# Mutating a nanobody against an AsnC/Lrp ligand-binding domain protein

The target was a transcription regulator AsnC/Lrp ligand binding domain-containing protein from the Terrabacteria group.

Target sequence: MVQAYVFIQAAMGKPSAVAEALRKLPEVRSAVVVTGPYDVIALVEADDLQVLGRVITEKIQTIEGVERTLTSLVTGI

Starting nanobody, numbered sequentially along the chain: EVQLLESGGGEVQPGGSLRLSCAASGFTYEILFESWYRQAPGKQREWVSTIDADGYTNYAESVKGRFTISRDNAKNTLYLQMSSLRAEDTAVYYCAKLALPPGGSPPELYEYWGQGTLVTVKP

All structures and binding outcomes described here were predicted by computation rather than measured.

## Trial 1: Phe33→Tyr + Ser105→Leu

With Phe33→Tyr + Ser105→Leu, the binder's predicted engagement was impaired. Phe33, in CDR1, had rested against target strand residues including Val32, Ile41 and Leu43, while Ser105, in CDR3, only grazed target Pro37. The variant could not be placed reliably. A hydroxyl may be costly on that largely nonpolar patch, but neither mutation was isolated. The starting design remained the template.

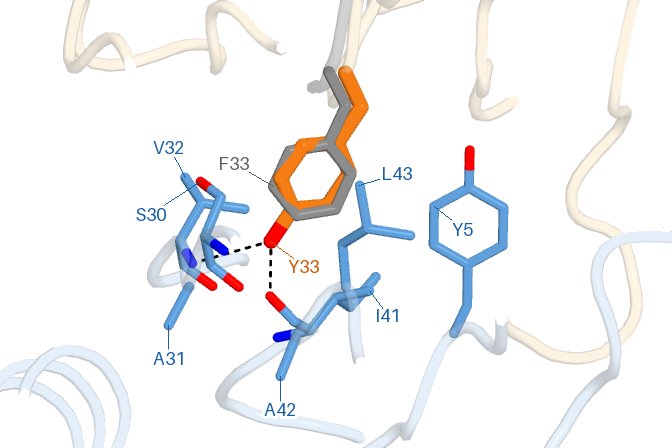
Phe33→Tyr (old side chain gray, new orange) with target residues in blue, including Val32, Ile41 and Leu43. Only one of the repeated predictions is pictured each time, with dashes for its possible hydrogen bonds; the text counts only contacts that most of the models share.

## Trial 2: Phe33→Tyr + Pro107→Tyr

The computed effect of Phe33→Tyr + Pro107→Tyr on binding was strongly unfavorable. Pro107, in CDR3, had leaned on target Tyr38. Again no dependable complex emerged. The shared Tyr33 was suspect, although losing a rigid proline might also have loosened the loop.

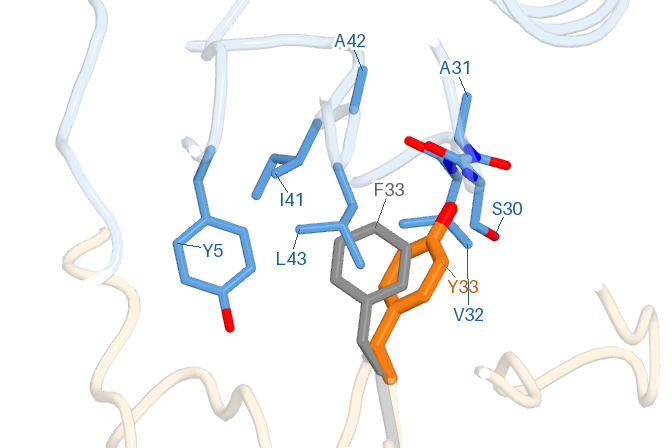
Phe33→Tyr, overlaid on the template's pose, near target Tyr5, Val32 and Leu43.

## Trial 3: Leu98→Asp + Pro107→Glu

As a result of Leu98→Asp + Pro107→Glu, predicted affinity was gained. Asp98, in CDR3, kept leucine's contact with target Tyr5 and added a hydrogen bond to it. Glu107 had no lasting partner, binder Pro106 reached target Leu70, and binder Trp113 left target Ile77. The new bond was a plausible but unproven cause. Both mutations entered the template.

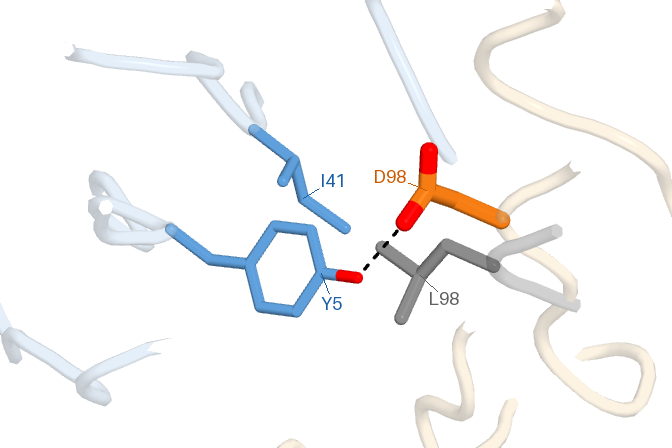
Leu98→Asp beside target Tyr5 and Ile41.

## Trial 4: Phe33→Ser + Leu109→Ile

There was reason to expect that Phe33→Ser + Leu109→Ile made binding much weaker. Leu109, in CDR3, had lain against target Tyr5 and Phe7. The variant's placement was uncertain, but a small, polar serine probably could not cover the strand surface beneath the binder's Phe33 ring.

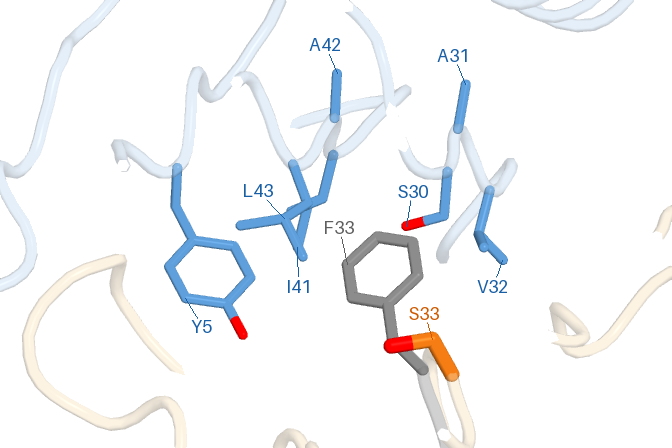
Phe33→Ser facing target Val32, Ile41 and Leu43.

## Trial 5: Phe33→Leu + Asp98→Leu

When the binder took on Phe33→Leu + Asp98→Leu, its modelled engagement was severely impaired. Leu33 touched only target Tyr5 and Val32, giving up most of the ring's footprint. Leu98 met target Tyr5 and Ile41 but lost the hydrogen bond. Elsewhere, bonds to target Met1 and Val74 appeared and one to Ser30 vanished, suggesting a shifted binder.

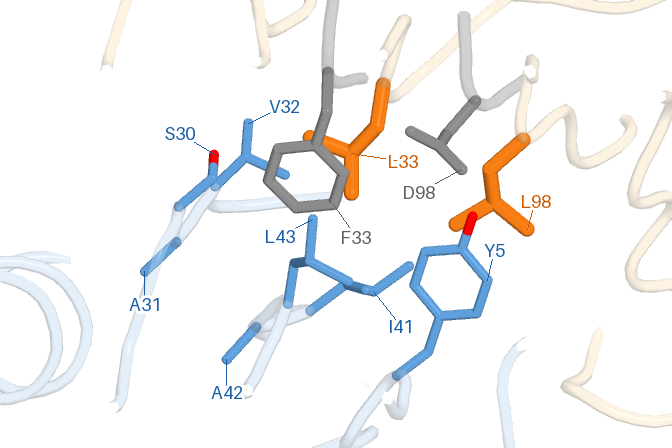
Phe33→Leu + Asp98→Leu near target Tyr5, Val32 and Ile41.

## Trial 6: Gly104→Phe + Leu109→Phe

The binding prediction for Gly104→Phe + Leu109→Phe was unfavorable. In CDR3, Phe104 covered target Phe7, Pro37, Tyr38 and Ile41, where glycine had hardly made contact. However, Phe109 lost target Phe7, and binder Pro106 lost target Tyr38. The added rings may have displaced existing packing.

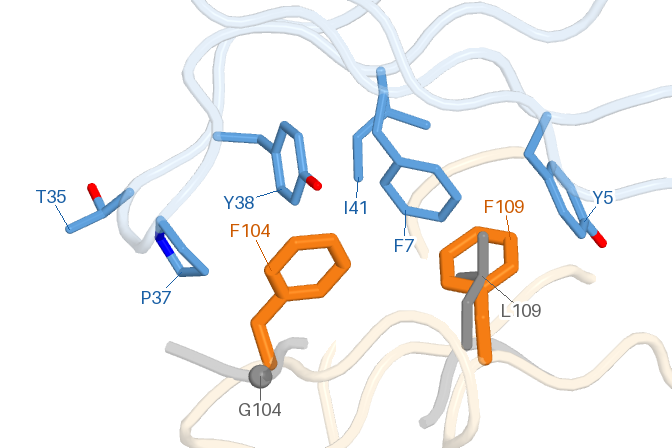
Gly104→Phe + Leu109→Phe among target Tyr5, Phe7, Pro37 and Tyr38.

## Trial 7: Asp52→Asn + Ala53→Ser

Asp52→Asn + Ala53→Ser brought a gain in computed affinity. Asn52, in CDR2, gave up a salt bridge to target Arg23, kept contact with Ser30 and Val32, and added a hydrogen bond to the target's Ala31 backbone. An amide can donate such bonds whereas a carboxylate only accepts, which may explain the gain. Ser53, like alanine, merely brushed target Val32. Both were carried forward.

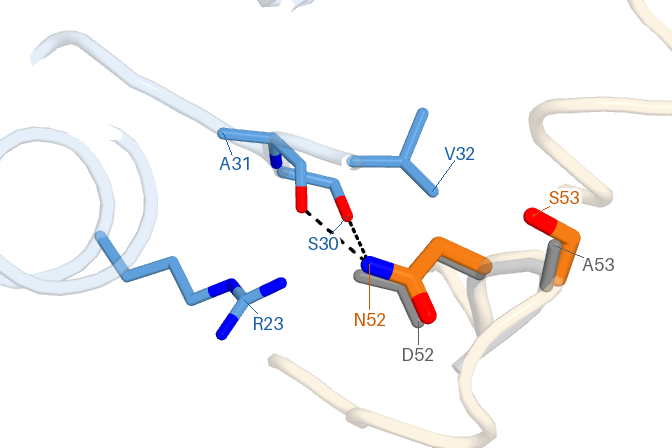
Asp52→Asn + Ala53→Ser beside target Arg23, Ser30, Ala31 and Val32.

## Trial 8: Glu111→Lys

Glu111→Lys was expected to make binding much stronger. This CDR3 glutamate had touched only target Val74. Lysine kept that contact, reached target Ile77 and hydrogen-bonded to target Gln3, while its backbone bonded to target Tyr5. Its long hydrocarbon stem and terminal amine apparently suited this mixed surface, outweighing binder Pro106's departure from target Leu70. Lys111 joined the template.

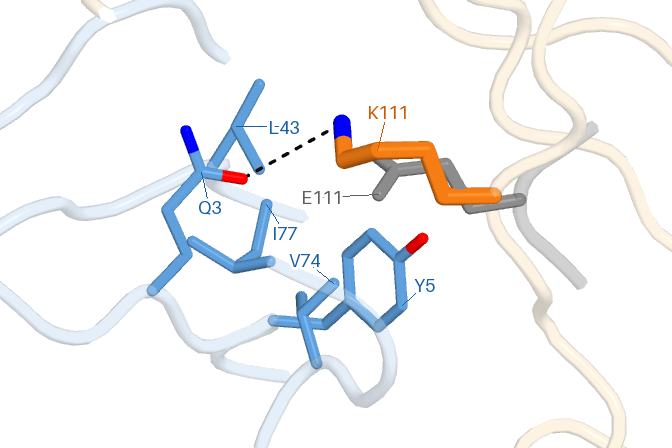
Glu111→Lys with target Gln3, Tyr5, Val74 and Ile77.

## Trial 9: Thr50→Asn + Tyr110→Val

With Thr50→Asn + Tyr110→Val, engagement was predicted to suffer. In CDR2, position 50 exchanged packing against target Ser30 for contact with Arg29 and a bond to its backbone. Position 110, in CDR3, stayed peripheral. These contacts did not clearly explain the decline.

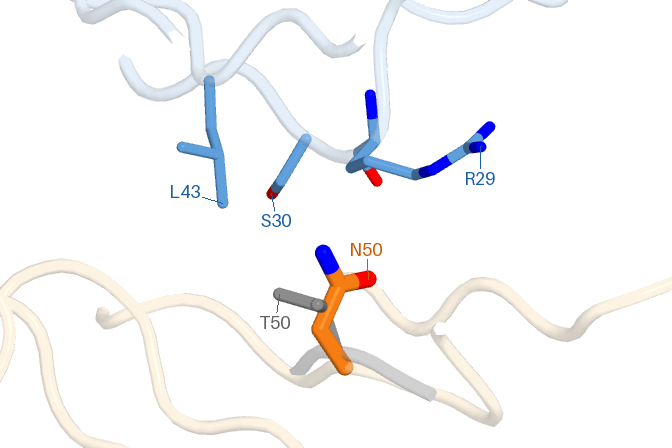
Thr50→Asn near target Arg29, Ser30 and Leu43.

## Trial 10: Tyr56→Asp + Tyr110→Arg

The computed effect of Tyr56→Asp + Tyr110→Arg on binding was essentially null. Asp56, in CDR2, stayed against target Arg23 and added a salt bridge, while Arg110 only skimmed target Tyr5. The ion pair may have barely repaid the cost of shedding water. The template was unchanged.

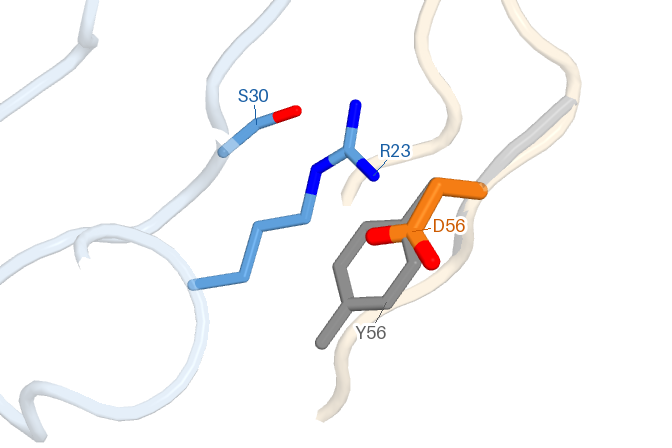
Tyr56→Asp beside target Arg23 and Ser30.

## Trial 11: Asn52→Trp + Leu109→Glu

As a result of Asn52→Trp + Leu109→Glu, much predicted affinity was lost. No reliable arrangement was found. Bulky tryptophan probably could not reproduce asparagine's bonds to target Ser30 and Ala31, and glutamate introduced charge where leucine had met target Tyr5, Phe7 and Ile41. Either could have been responsible.

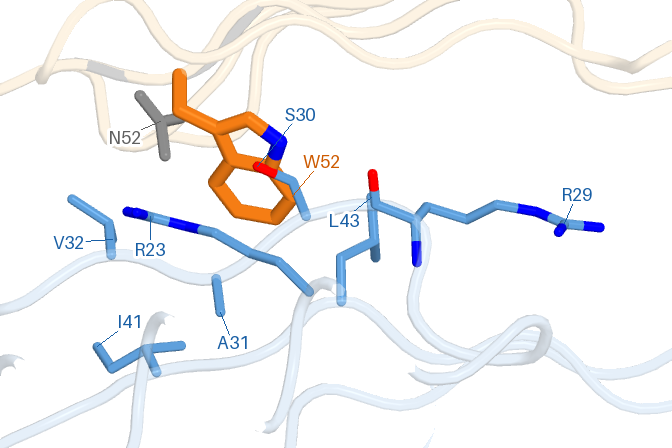
Asn52→Trp, overlaid on the template's pose, near target Ser30, Ala31 and Val32.

## Trial 12: Asp54→Trp

There was reason to expect weaker binding from Asp54→Trp. The CDR2 tryptophan retained contact with target Val32 and bonded to the Val33 backbone, but the salt bridge to target Arg23 disappeared. That charge pairing was apparently worth more than its replacement.

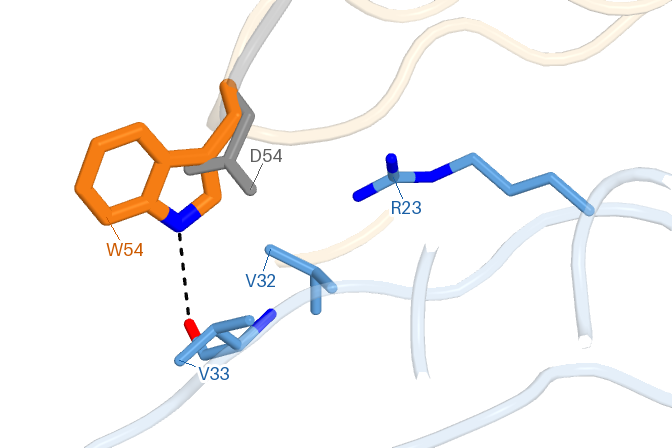
Asp54→Trp with target Arg23, Val32 and Val33.

## Trial 13: Tyr56→Phe + Asn58→Asp

When the binder took on Tyr56→Phe + Asn58→Asp, its predicted engagement was greatly impaired. In CDR2, Tyr56 had rested on target Arg23, and Asn58 had bonded to the target's Arg29 backbone. Both mutations removed hydrogen-bond donors, but without a trustworthy model of the complex the cause remained open.

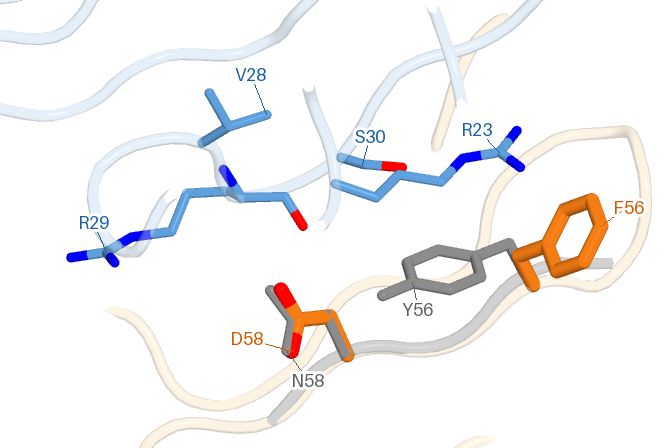
Tyr56→Phe + Asn58→Asp, overlaid on the template's pose, near target Arg23 and Arg29.

## Trial 14: Asn52→Asp + Asp98→Leu

The binding prediction for Asn52→Asp + Asp98→Leu was strongly unfavorable. These reversions removed groups that had hydrogen-bonded to target Ala31 and Tyr5, and the binder's position became uncertain. Both residues had been tolerated in the starting design, so their effect seemingly depended on the surrounding sequence.

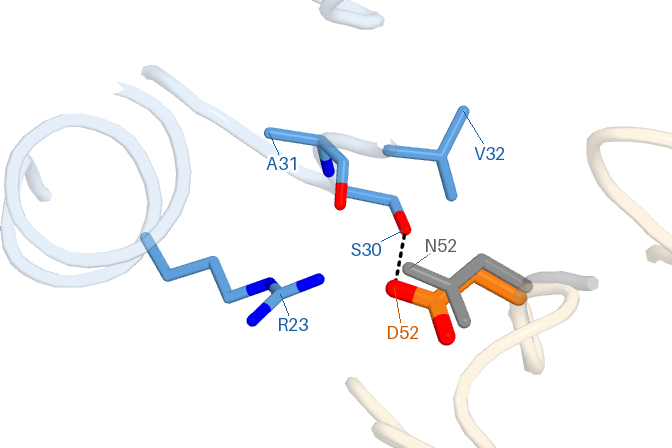
Asn52→Asp beside target Arg23, Ser30 and Ala31.

## Trial 15: Tyr56→Asp + Leu109→Ile

After Tyr56→Asp + Leu109→Ile, computed affinity was about the same, and the template stood. Asp56 again paired with target Arg23. Ile109 held target Tyr5 and Phe7 but lost Ile41, as did binder Leu32, and binder Lys111 lost its backbone bond. This tolerance of isoleucine pointed toward Ser33 as the main liability in trial 4.

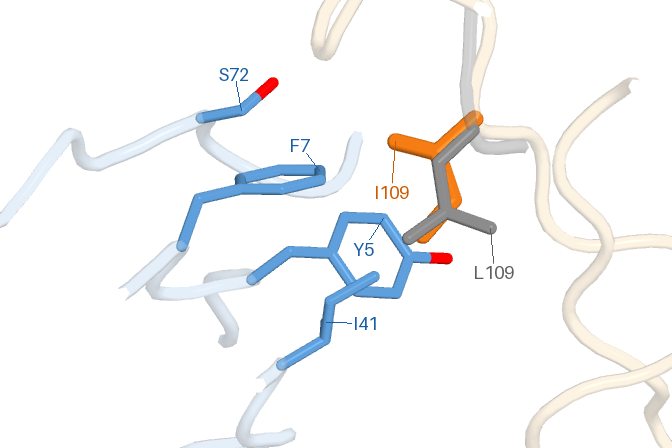
Leu109→Ile near target Tyr5, Phe7 and Ile41.

## Trial 16: Phe33→Leu + Asp98→Leu

On the current template, Phe33→Leu + Asp98→Leu was expected to make binding much weaker, as in trial 5. This time no credible complex emerged. The intervening gains apparently could not offset the combined loss of the aromatic ring and the aspartate's bond to target Tyr5.

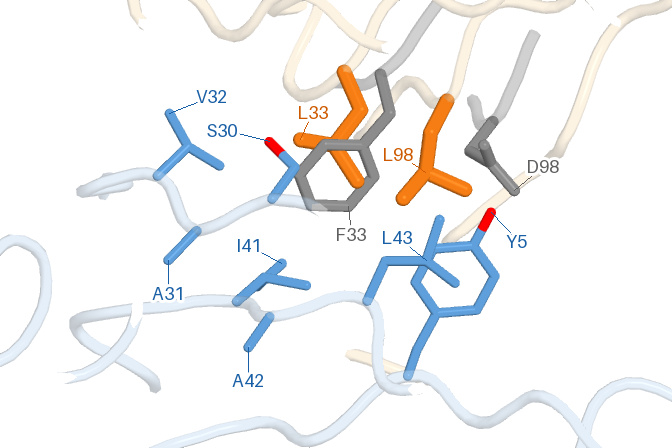
Phe33→Leu + Asp98→Leu facing target Tyr5, Val32, Ile41 and Leu43.

## Trial 17: Asn52→Phe

With Asn52→Phe, modelled engagement was severely impaired. The ring lay against target Arg23, Arg29, Ser30 and Ala31, but asparagine's hydrogen bonds were gone, and binder Thr50 lost target Ser30. Broader packing seemed a poor substitute for polar bonds here.

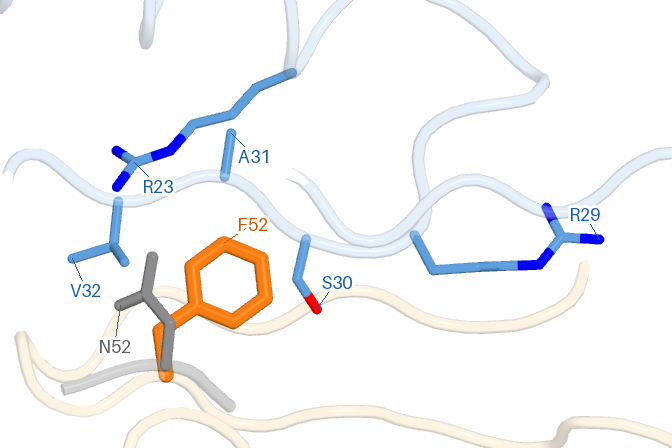
Asn52→Phe among target Arg23, Arg29, Ser30 and Ala31.

## The final design and what the target wants

The best design came from trial 8 and carried Asp52→Asn + Ala53→Ser + Leu98→Asp + Pro107→Glu + Glu111→Lys. Its interface was confidently modelled, and its predicted binding was far better than the starting design's.

Final sequence: EVQLLESGGGEVQPGGSLRLSCAASGFTYEILFESWYRQAPGKQREWVSTINSDGYTNYAESVKGRFTISRDNAKNTLYLQMSSLRAEDTAVYYCAKDALPPGGSPEELYKYWGQGTLVTVKP

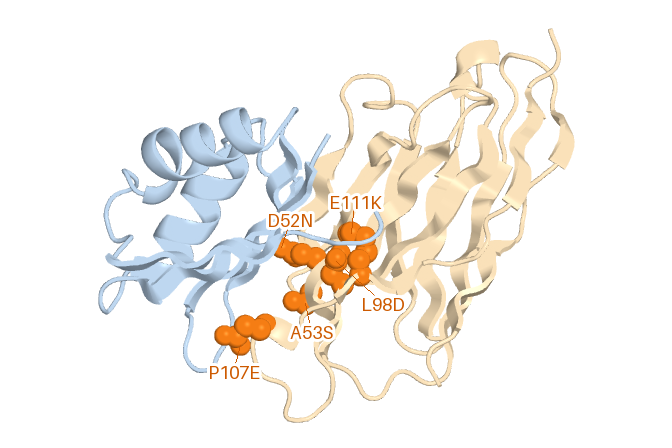
The final complex, with the target pale blue, the binder pale orange and the mutated side chains as orange spheres.

The predictions favored a nonpolar core flanked by well-placed polar groups. The core comprised binder Phe33 over target Val32, Ile41 and Leu43, and an aliphatic residue at binder position 109 against target Tyr5 and Phe7. Binder Lys111, spanning target Gln3, Val74 and Ile77, gave the only gain traced to a single mutation. The other preferred binder residues were Asn52 for target Ser30 and Ala31, Asp54 for target Arg23 and, less certainly, Asp98 for target Tyr5 and Asn58 for the target's Arg29 backbone.

The predictions disfavored aromatic residues at binder positions 52 and 54, paired phenylalanines at 104 and 109, and every variant that replaced Phe33, although that residue was never mutated alone. Extra bulk appeared to be a poor trade whenever it displaced an existing hydrogen bond, salt bridge or packing contact.